User: How can an antibody grip a site where charged side chains lie beside small, nonpolar ones? The target is a killer toxin Kp4 domain-containing protein.

Target sequence: MVAIATVAGSVFGFFDSCNGSFRCDKGMSISCKGAFNRFNDDTVYNSFTSRTNHDCAAIYRCDGDFPSLTGRQLKDLFAPIYAGQGCTSCGSHAFNGGSCEVTLNFCSNCLDSGNPN

Starting Fv: VH: EVQLQESGPSLVKPSQTLSLTCSVTGDSITDGFWSWIRKFPGNKLEYMGYISVTGRLIYHPSLKSRISITRDTSKNQYYLQLNSVTTEDTATYYCASYFRFVWGAGTTVTVSS VL: DIVLTQSPATLSVTPGDSVSLSCRASQSVGNKLHWYQQKSHESPRLLIKYASQSVSGIPSRFSGSGSGTDFTLSINSVETEDFGMYFCQQSSGNLSTFGGGTKLEIK

Predicted structure:
Amino acid sequence: MVAIATVAGSVFGFFDSCNGSFRCDKGMSISCKGAFNRFNDDTVYNSFTSRTNHDCAAIYRCDGDFPSLTGRQLKDLFAPIYAGQGCTSCGSHAFNGGSCEVTLNFCSNCLDSGNPN
Amino acid sequence: EVQLQESGPSLVKPSQTLSLTCSVTGDSITDGFWSWIRKFPGNKLEYMGYISVTGRLIYHPSLKSRISITRDTSKNQYYLQLNSVTTEDTATYYCASYFRFVWGAGTTVTVSS
Amino acid sequence: DIVLTQSPATLSVTPGDSVSLSCRASQSVGNKLHWYQQKSHESPRLLIKYASQSVSGIPSRFSGSGSGTDFTLSINSVETEDFGMYFCQQSSGNLSTFGGGTKLEIK
């Protein structure tokens, strides 16, 4: 669980990281790719939507207003976690000026949430 | 390790189409974001656009009417087409992985009669 | 479009001097700001990624700092091989943009 720190001087928002649960391990990249590929390409998703696969949750969230994003767009936001950031297990990719992120993280009682496919 | 190599003509006539190929080794073309970048005389760099892992195309607004980026997964290659070139399109063209920070060696293209 | 403004445009120094190069973004890019060196007839070489992360094979005299809109590349004790162009790149927006570059040259 990432703590949001209050900082003087209007620094807020999400940022790219490879952080996650201490339960994140190298084998999770397969589960996490499976998770974010469960977003349907043509469905439009709301903030606070997640899809799971085995022990991984792929989570789309924003603080405040959110862009209208299709599953295809969301997959393109998750993929850089592995394809560019160098993360090997869990991680987050910030977008929309830092007001939004997608996250791949461990889950123990994995349940899909948010609007349906 | 990921390697990228540009190929194509070094001279193109005005009004013609510039066509370049990037050959990718060490990664599957479907696992990355593949871009074209150019450096003008005078050292200005411009991201021309990229093709995403899902095949979405993002182009520089000033090029949108005349640029095309495509990929061929069976050859592990991706391509640039730039229509209706002028002498102002003379530049060194690079293929690059958008998020992995890997660049090809670059190929200099001159647009001249 | 996120505009990156690099300053100064040219920086003349003697080897051994320490220098700082500035990159300012027109809107916040978080930590998605990267620094490159480019010498004549070469591809750009990544020096620093994500504002301050080191890159394998890059001398430790190169370091980066900043977040949001204001970023700095520092070179501690410039060496003769360091002369050339330096560019910042942001990867926060829908499409990356580059700064106009800083030329580092011998005084």

Reply: It must pair charges while fitting closely against a helix. Every structure and binding verdict here comes from computation, not experiment. Numbering is sequential along each chain; H: and L: mark the antibody's heavy and light chains, and unprefixed residues are the target's.

Initially, CDR-H2 surrounds Asp76 on that helix, H:Phe33 and H:Phe99 cover Pro80, and L:Lys32 reaches Asp16 in a loop.

User: Each step modifies the incumbent, the best design so far. Does combining H:D31E, H:R100K and L:Y50G gain or lose affinity?

Reply: It gains predicted affinity and becomes the incumbent. In CDR-H1, the longer H:Glu31 forms a salt bridge with Lys33. In CDR-H3, H:Lys100 still touches Ala83 but lacks arginine's backbone hydrogen bond. L:Gly50 gives up tyrosine's marginal contacts. The pose shifts, and H:Phe33 leaves Ala79 and Pro80. The new bridge may help, but no replacement is isolated.

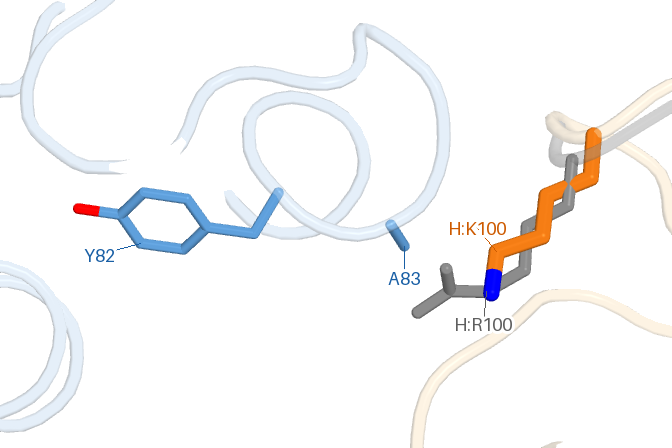
H:R100K near Tyr82 and Ala83, with old side chains gray, new ones orange and target residues blue. Only one of the repeated predictions is pictured each time, with dashes for its possible hydrogen bonds; the discussion ignores those that don't recur across predictions.

User: Are H:R56E, H:F99L and L:K49E together favourable or unfavourable?

Reply: Strongly unfavourable in prediction, with no reliable pose. H:Arg56 lies against Arg72 and Gln73 and pairs with Asp76, which glutamate would probably repel. Leucine also removes the ring covering Pro80 and Gly84, while framework residue L:Lys49 reverses charge near Gly84.

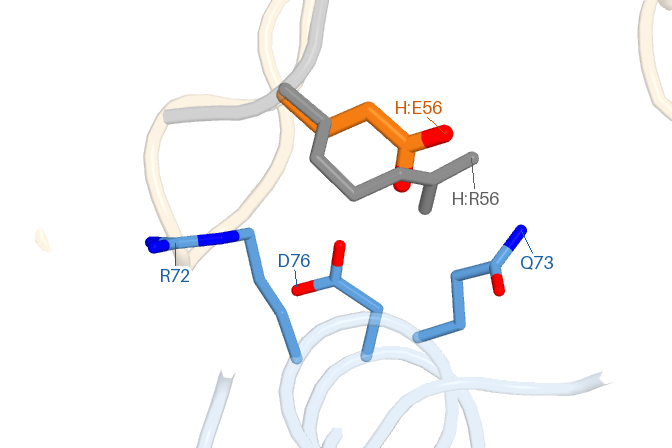
H:R56E overlaid on the incumbent's pose, beside Arg72, Gln73 and Asp76.

User: Suppose H:T54W, H:R56D and L:S92L were present. Would the binder be poorer?

Reply: Yes, much poorer by prediction, without a dependable placement. H:Thr54 hydrogen-bonds to Asp76 and nestles against Arg72 and Lys75, where tryptophan may not fit. Aspartate again puts an acid near Asp76. L:Ser92 only grazes Gly97.

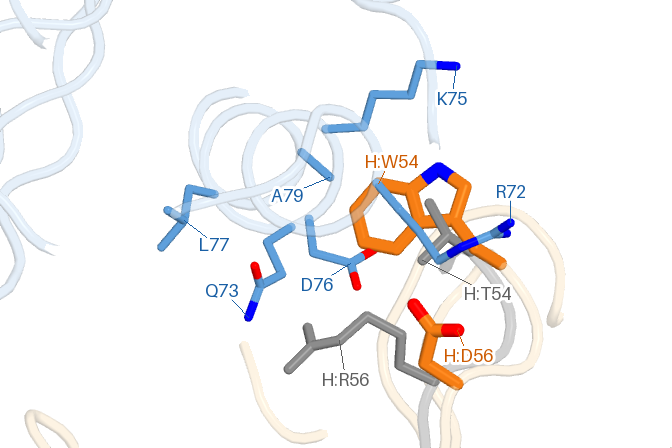
H:T54W and H:R56D overlaid on the incumbent's pose, near Arg72, Lys75 and Asp76.

User: Is H:S52R likely to gain or lose affinity?

Reply: Likely to lose a great deal; the model cannot settle on a pose. H:Ser52 hydrogen-bonds to Asp76. Arginine offers a complementary charge, but this spot apparently needs a compact donor.

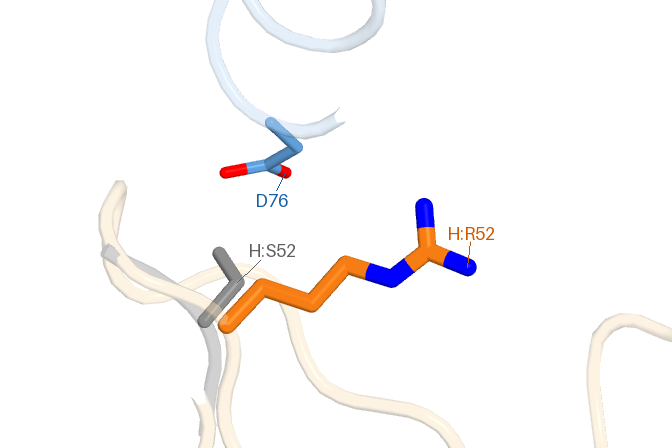
H:S52R beside Asp76.

User: Does pairing H:E31Y with L:K49H raise or lower affinity?

Reply: Predicted affinity falls sharply, and docking becomes uncertain. Tyrosine cannot keep H:Glu31's salt bridge to Lys33, and histidine puts a shorter, mostly neutral group near Gly84. Either could be responsible.

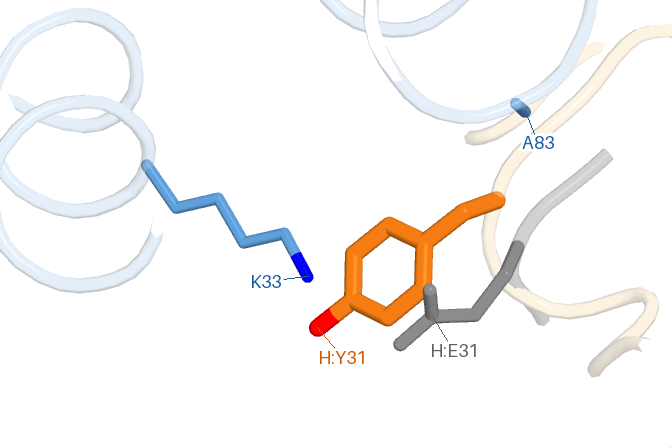
H:E31Y with Lys33 and Ala83.

User: Do H:S52G and H:F99Y together favour binding?

Reply: They look strongly unfavourable, yielding no trustworthy pose. Glycine removes the hydroxyl that bonds to Asp76, while tyrosine adds one to the ring over Pro80 and Gly84. This step alone cannot separate their effects.

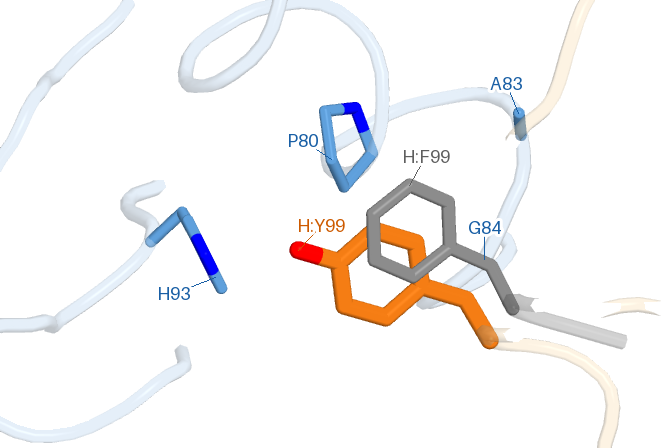
H:F99Y near Pro80, Gly84 and His93.

User: With L:N31G, L:K32N and L:S96A, would binding be poorer?

Reply: Yes, far poorer in the model, with placement unresolved. L:Asn31 rests against Phe15, and its CDR-L1 neighbour L:Lys32 binds Asp16 and the Ala94 backbone. Losing their reach and the lysine's charge plausibly matters more than changing L:Ser96, which has no persistent contact.

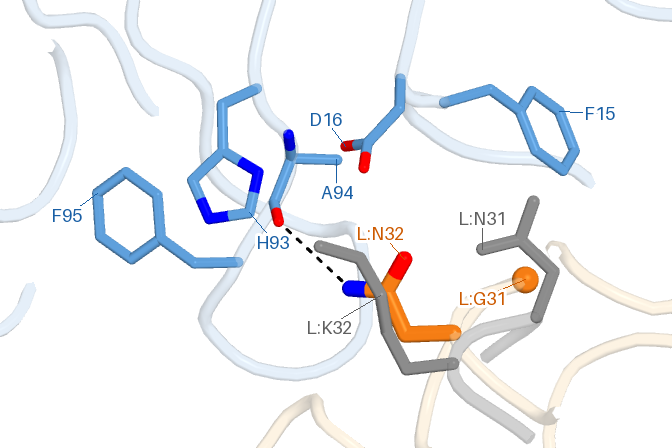
L:K32N and L:N31G near Phe15, Asp16 and Ala94.

User: Should H:V53H with H:T54N gain or lose affinity?

Reply: A large loss is expected, with no convincing pose. Histidine is bulkier and more polar than the valine against Ala79. Asparagine can hydrogen-bond, but may not reproduce threonine's geometry at Asp76.

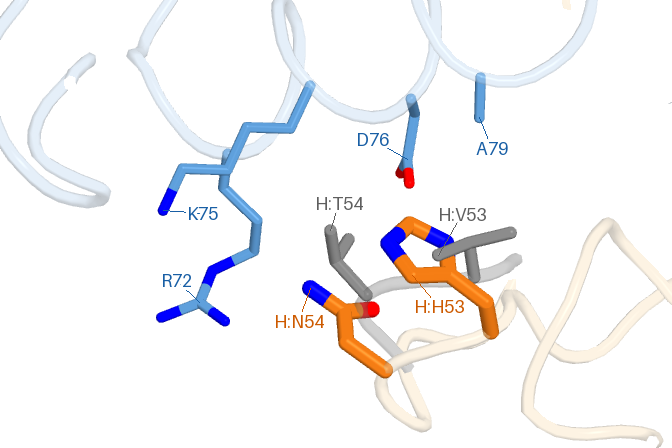
H:T54N and H:V53H overlaid on the incumbent's pose, near Arg72, Asp76 and Ala79.

User: Is H:S52D plus H:F99R favourable or unfavourable?

Reply: Very unfavourable, as computed; no binding mode is well supported. Aspartate swaps Asp76's hydrogen-bond donor for a like charge, and arginine brings charge to the nonpolar Pro80 contact. Both are plausible liabilities.

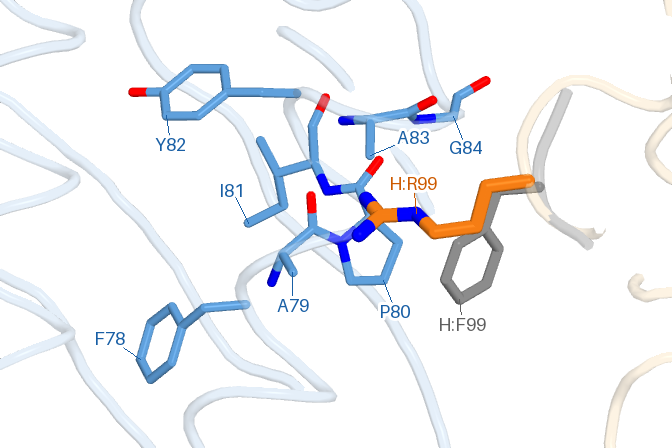
H:F99R overlaid on the incumbent's pose, near Pro80, Ala83 and Gly84.

User: Suppose H:F99Y were the only replacement. Would the binder be poorer?

Reply: No, it is predicted to be better, and becomes the incumbent. The ring keeps Pro80 and trades Gly84 for His93 on a strand, perhaps through its extra reach. H:Phe33 also regains Ala79 and Pro80. This points to H:S52G as the problem in the earlier pairing.

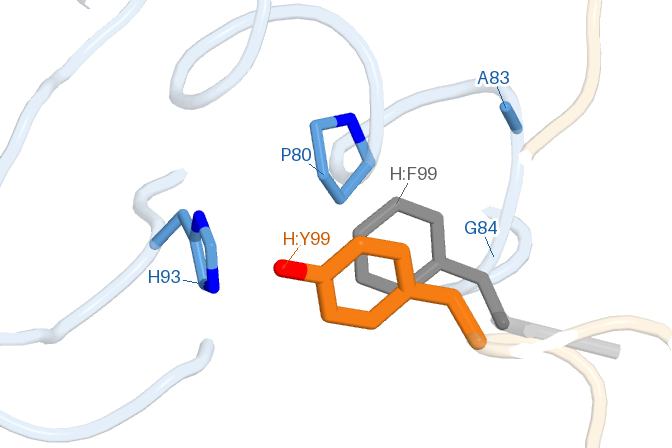
H:F99Y with Pro80, Ala83, Gly84 and His93.

User: Are H:K100T and L:K32L together likely to gain or lose affinity?

Reply: Likely to lose heavily, leaving the pose in doubt. L:Lys32 now bonds to His93 as well as Asp16 and Ala94, and leucine's side chain can make none of these bonds. Threonine removes another charge, though H:Lys100 only skims Ala83 and Gly84.

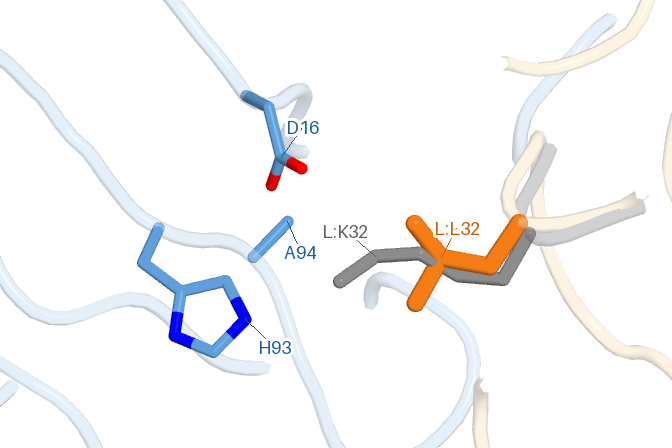
L:K32L overlaid on the incumbent's pose, beside Asp16, His93 and Ala94.

User: Does H:Y98R with L:N94D gain or lose affinity?

Reply: It gains modelled affinity, and both replacements enter the incumbent. Neither position, in CDR-H3 and CDR-L3 respectively, contacts the target consistently before or after. Elsewhere, L:Lys49 gains a hydrogen bond to the Gly84 backbone and H:Val53 leaves Ala79. The benefit may be indirect; the contacts do not establish its cause.

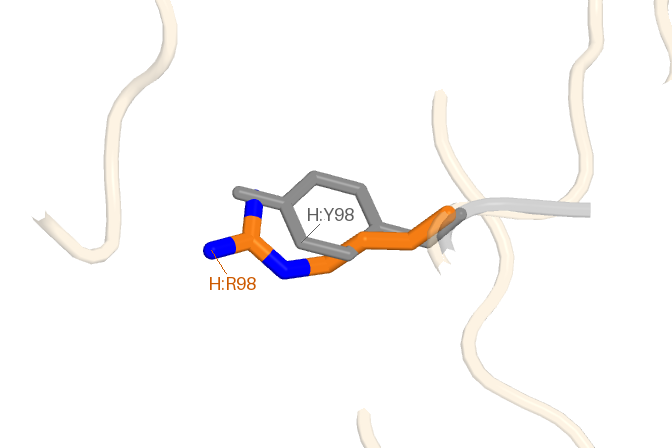
H:Y98R, with no target residue close enough to draw.

User: Are H:V53T and H:Y99F jointly favourable?

Reply: They are predicted to be highly unfavourable, with no secure pose. Threonine makes the valine contact at Asp76 more polar, and phenylalanine may give up His93. Earlier designs dock with phenylalanine, so that reversal may not explain everything.

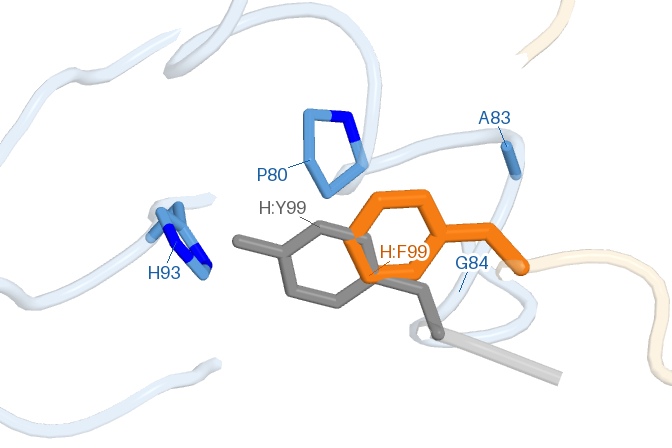
H:Y99F near Pro80 and His93.

User: Would H:R56H with H:Y99F make a poorer binder?

Reply: Yes, a much poorer one is predicted, again without a credible pose. Short, mostly neutral histidine probably cannot sustain the Asp76 salt bridge, although the accompanying loss of tyrosine clouds attribution.

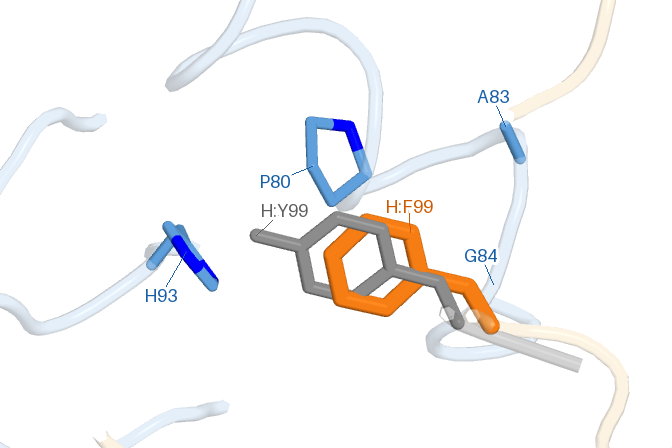
H:Y99F alongside Pro80, Gly84 and His93.

User: Is the combination of H:V53R, H:R56K and L:N31M likely to gain or lose affinity?

Reply: Likely to lose substantially, with its orientation undetermined. Lysine keeps the charge facing Asp76 but lacks arginine's flat, multidentate head. The new H:Arg53 may crowd the helix, and methionine alters a faint Phe15 contact. Their shares are unknown.

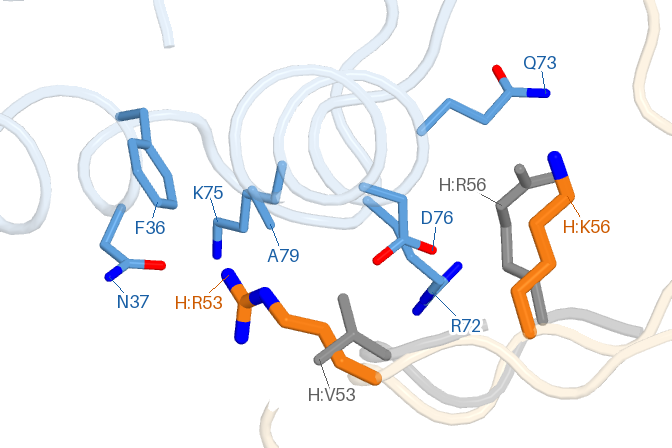
H:V53R and H:R56K near Arg72, Lys75 and Asp76.

User: Does H:K100M gain or lose affinity?

Reply: It loses much predicted affinity, though a pose remains. Methionine brushes Ala83 just as lysine does, but L:Lys49 loses its bond to Gly84. A positive charge near the helix end may matter, since the direct contact explains little.

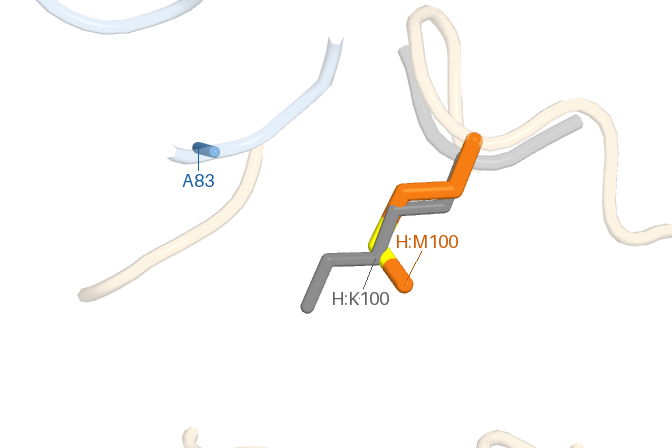
H:K100M beside Ala83.

User: Are H:F33L and L:K32Y together favourable or unfavourable?

Reply: Markedly unfavourable in prediction, with no firm placement. Leucine shrinks the surface covering Asp76, Ala79 and Pro80, while tyrosine forfeits the Asp16 salt bridge. Both sides of the interface may suffer.

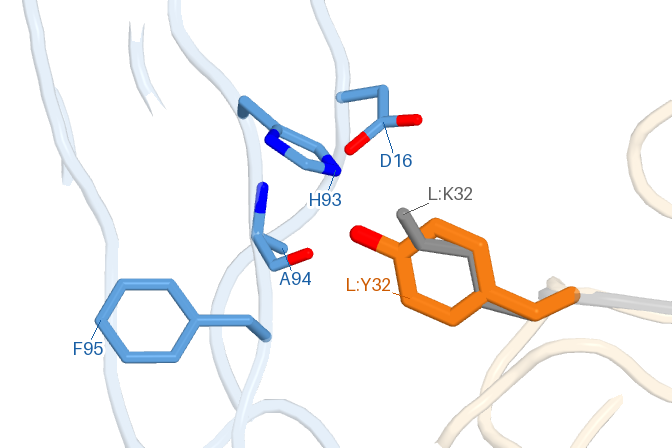
L:K32Y overlaid on the incumbent's pose, near Asp16, His93 and Ala94.

User: Which design is best overall?

Reply: The one carrying H:D31E, H:Y98R, H:F99Y, H:R100K, L:Y50G and L:N94D. It is predicted to bind far better than the start, with moderate confidence in its interface.

Final Fv: VH: EVQLQESGPSLVKPSQTLSLTCSVTGDSITEGFWSWIRKFPGNKLEYMGYISVTGRLIYHPSLKSRISITRDTSKNQYYLQLNSVTTEDTATYYCASRYKFVWGAGTTVTVSS VL: DIVLTQSPATLSVTPGDSVSLSCRASQSVGNKLHWYQQKSHESPRLLIKGASQSVSGIPSRFSGSGSGTDFTLSINSVETEDFGMYFCQQSSGDLSTFGGGTKLEIK

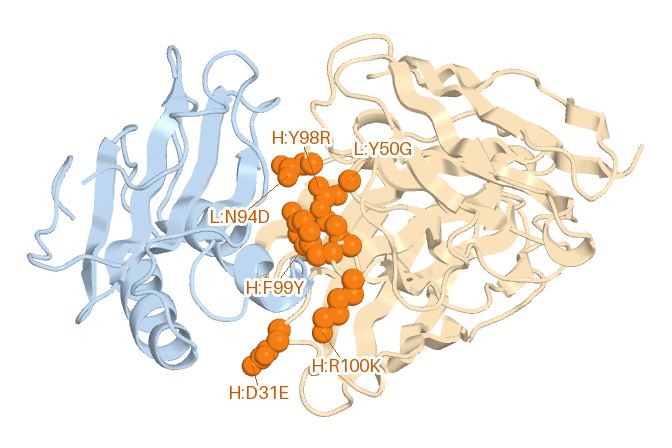
The final complex, with the target pale blue, the binder pale orange and side chains differing from the start as orange spheres.

User: What does this target want from a binder?

Reply: The predictions favour compact hydrogen-bond donors and a positive charge around Asp76: H:Ser52, H:Thr54 and H:Arg56, with small, nonpolar H:Val53 alongside. They favour aromatic cover for Pro80 from H:Phe33 and H:Tyr99, the latter also reaching His93. Lysines suit L:32, which links Asp16, His93 and Ala94, and L:49, which meets the Gly84 backbone.

They argue against acids or added bulk facing Asp76, shrinking the aromatic rings, and neutralising L:Lys32 or H:Lys100. The clearest evidence concerns H:52, H:99 and H:100, each changed alone; the other preferences are inferred from contacts and combined replacements.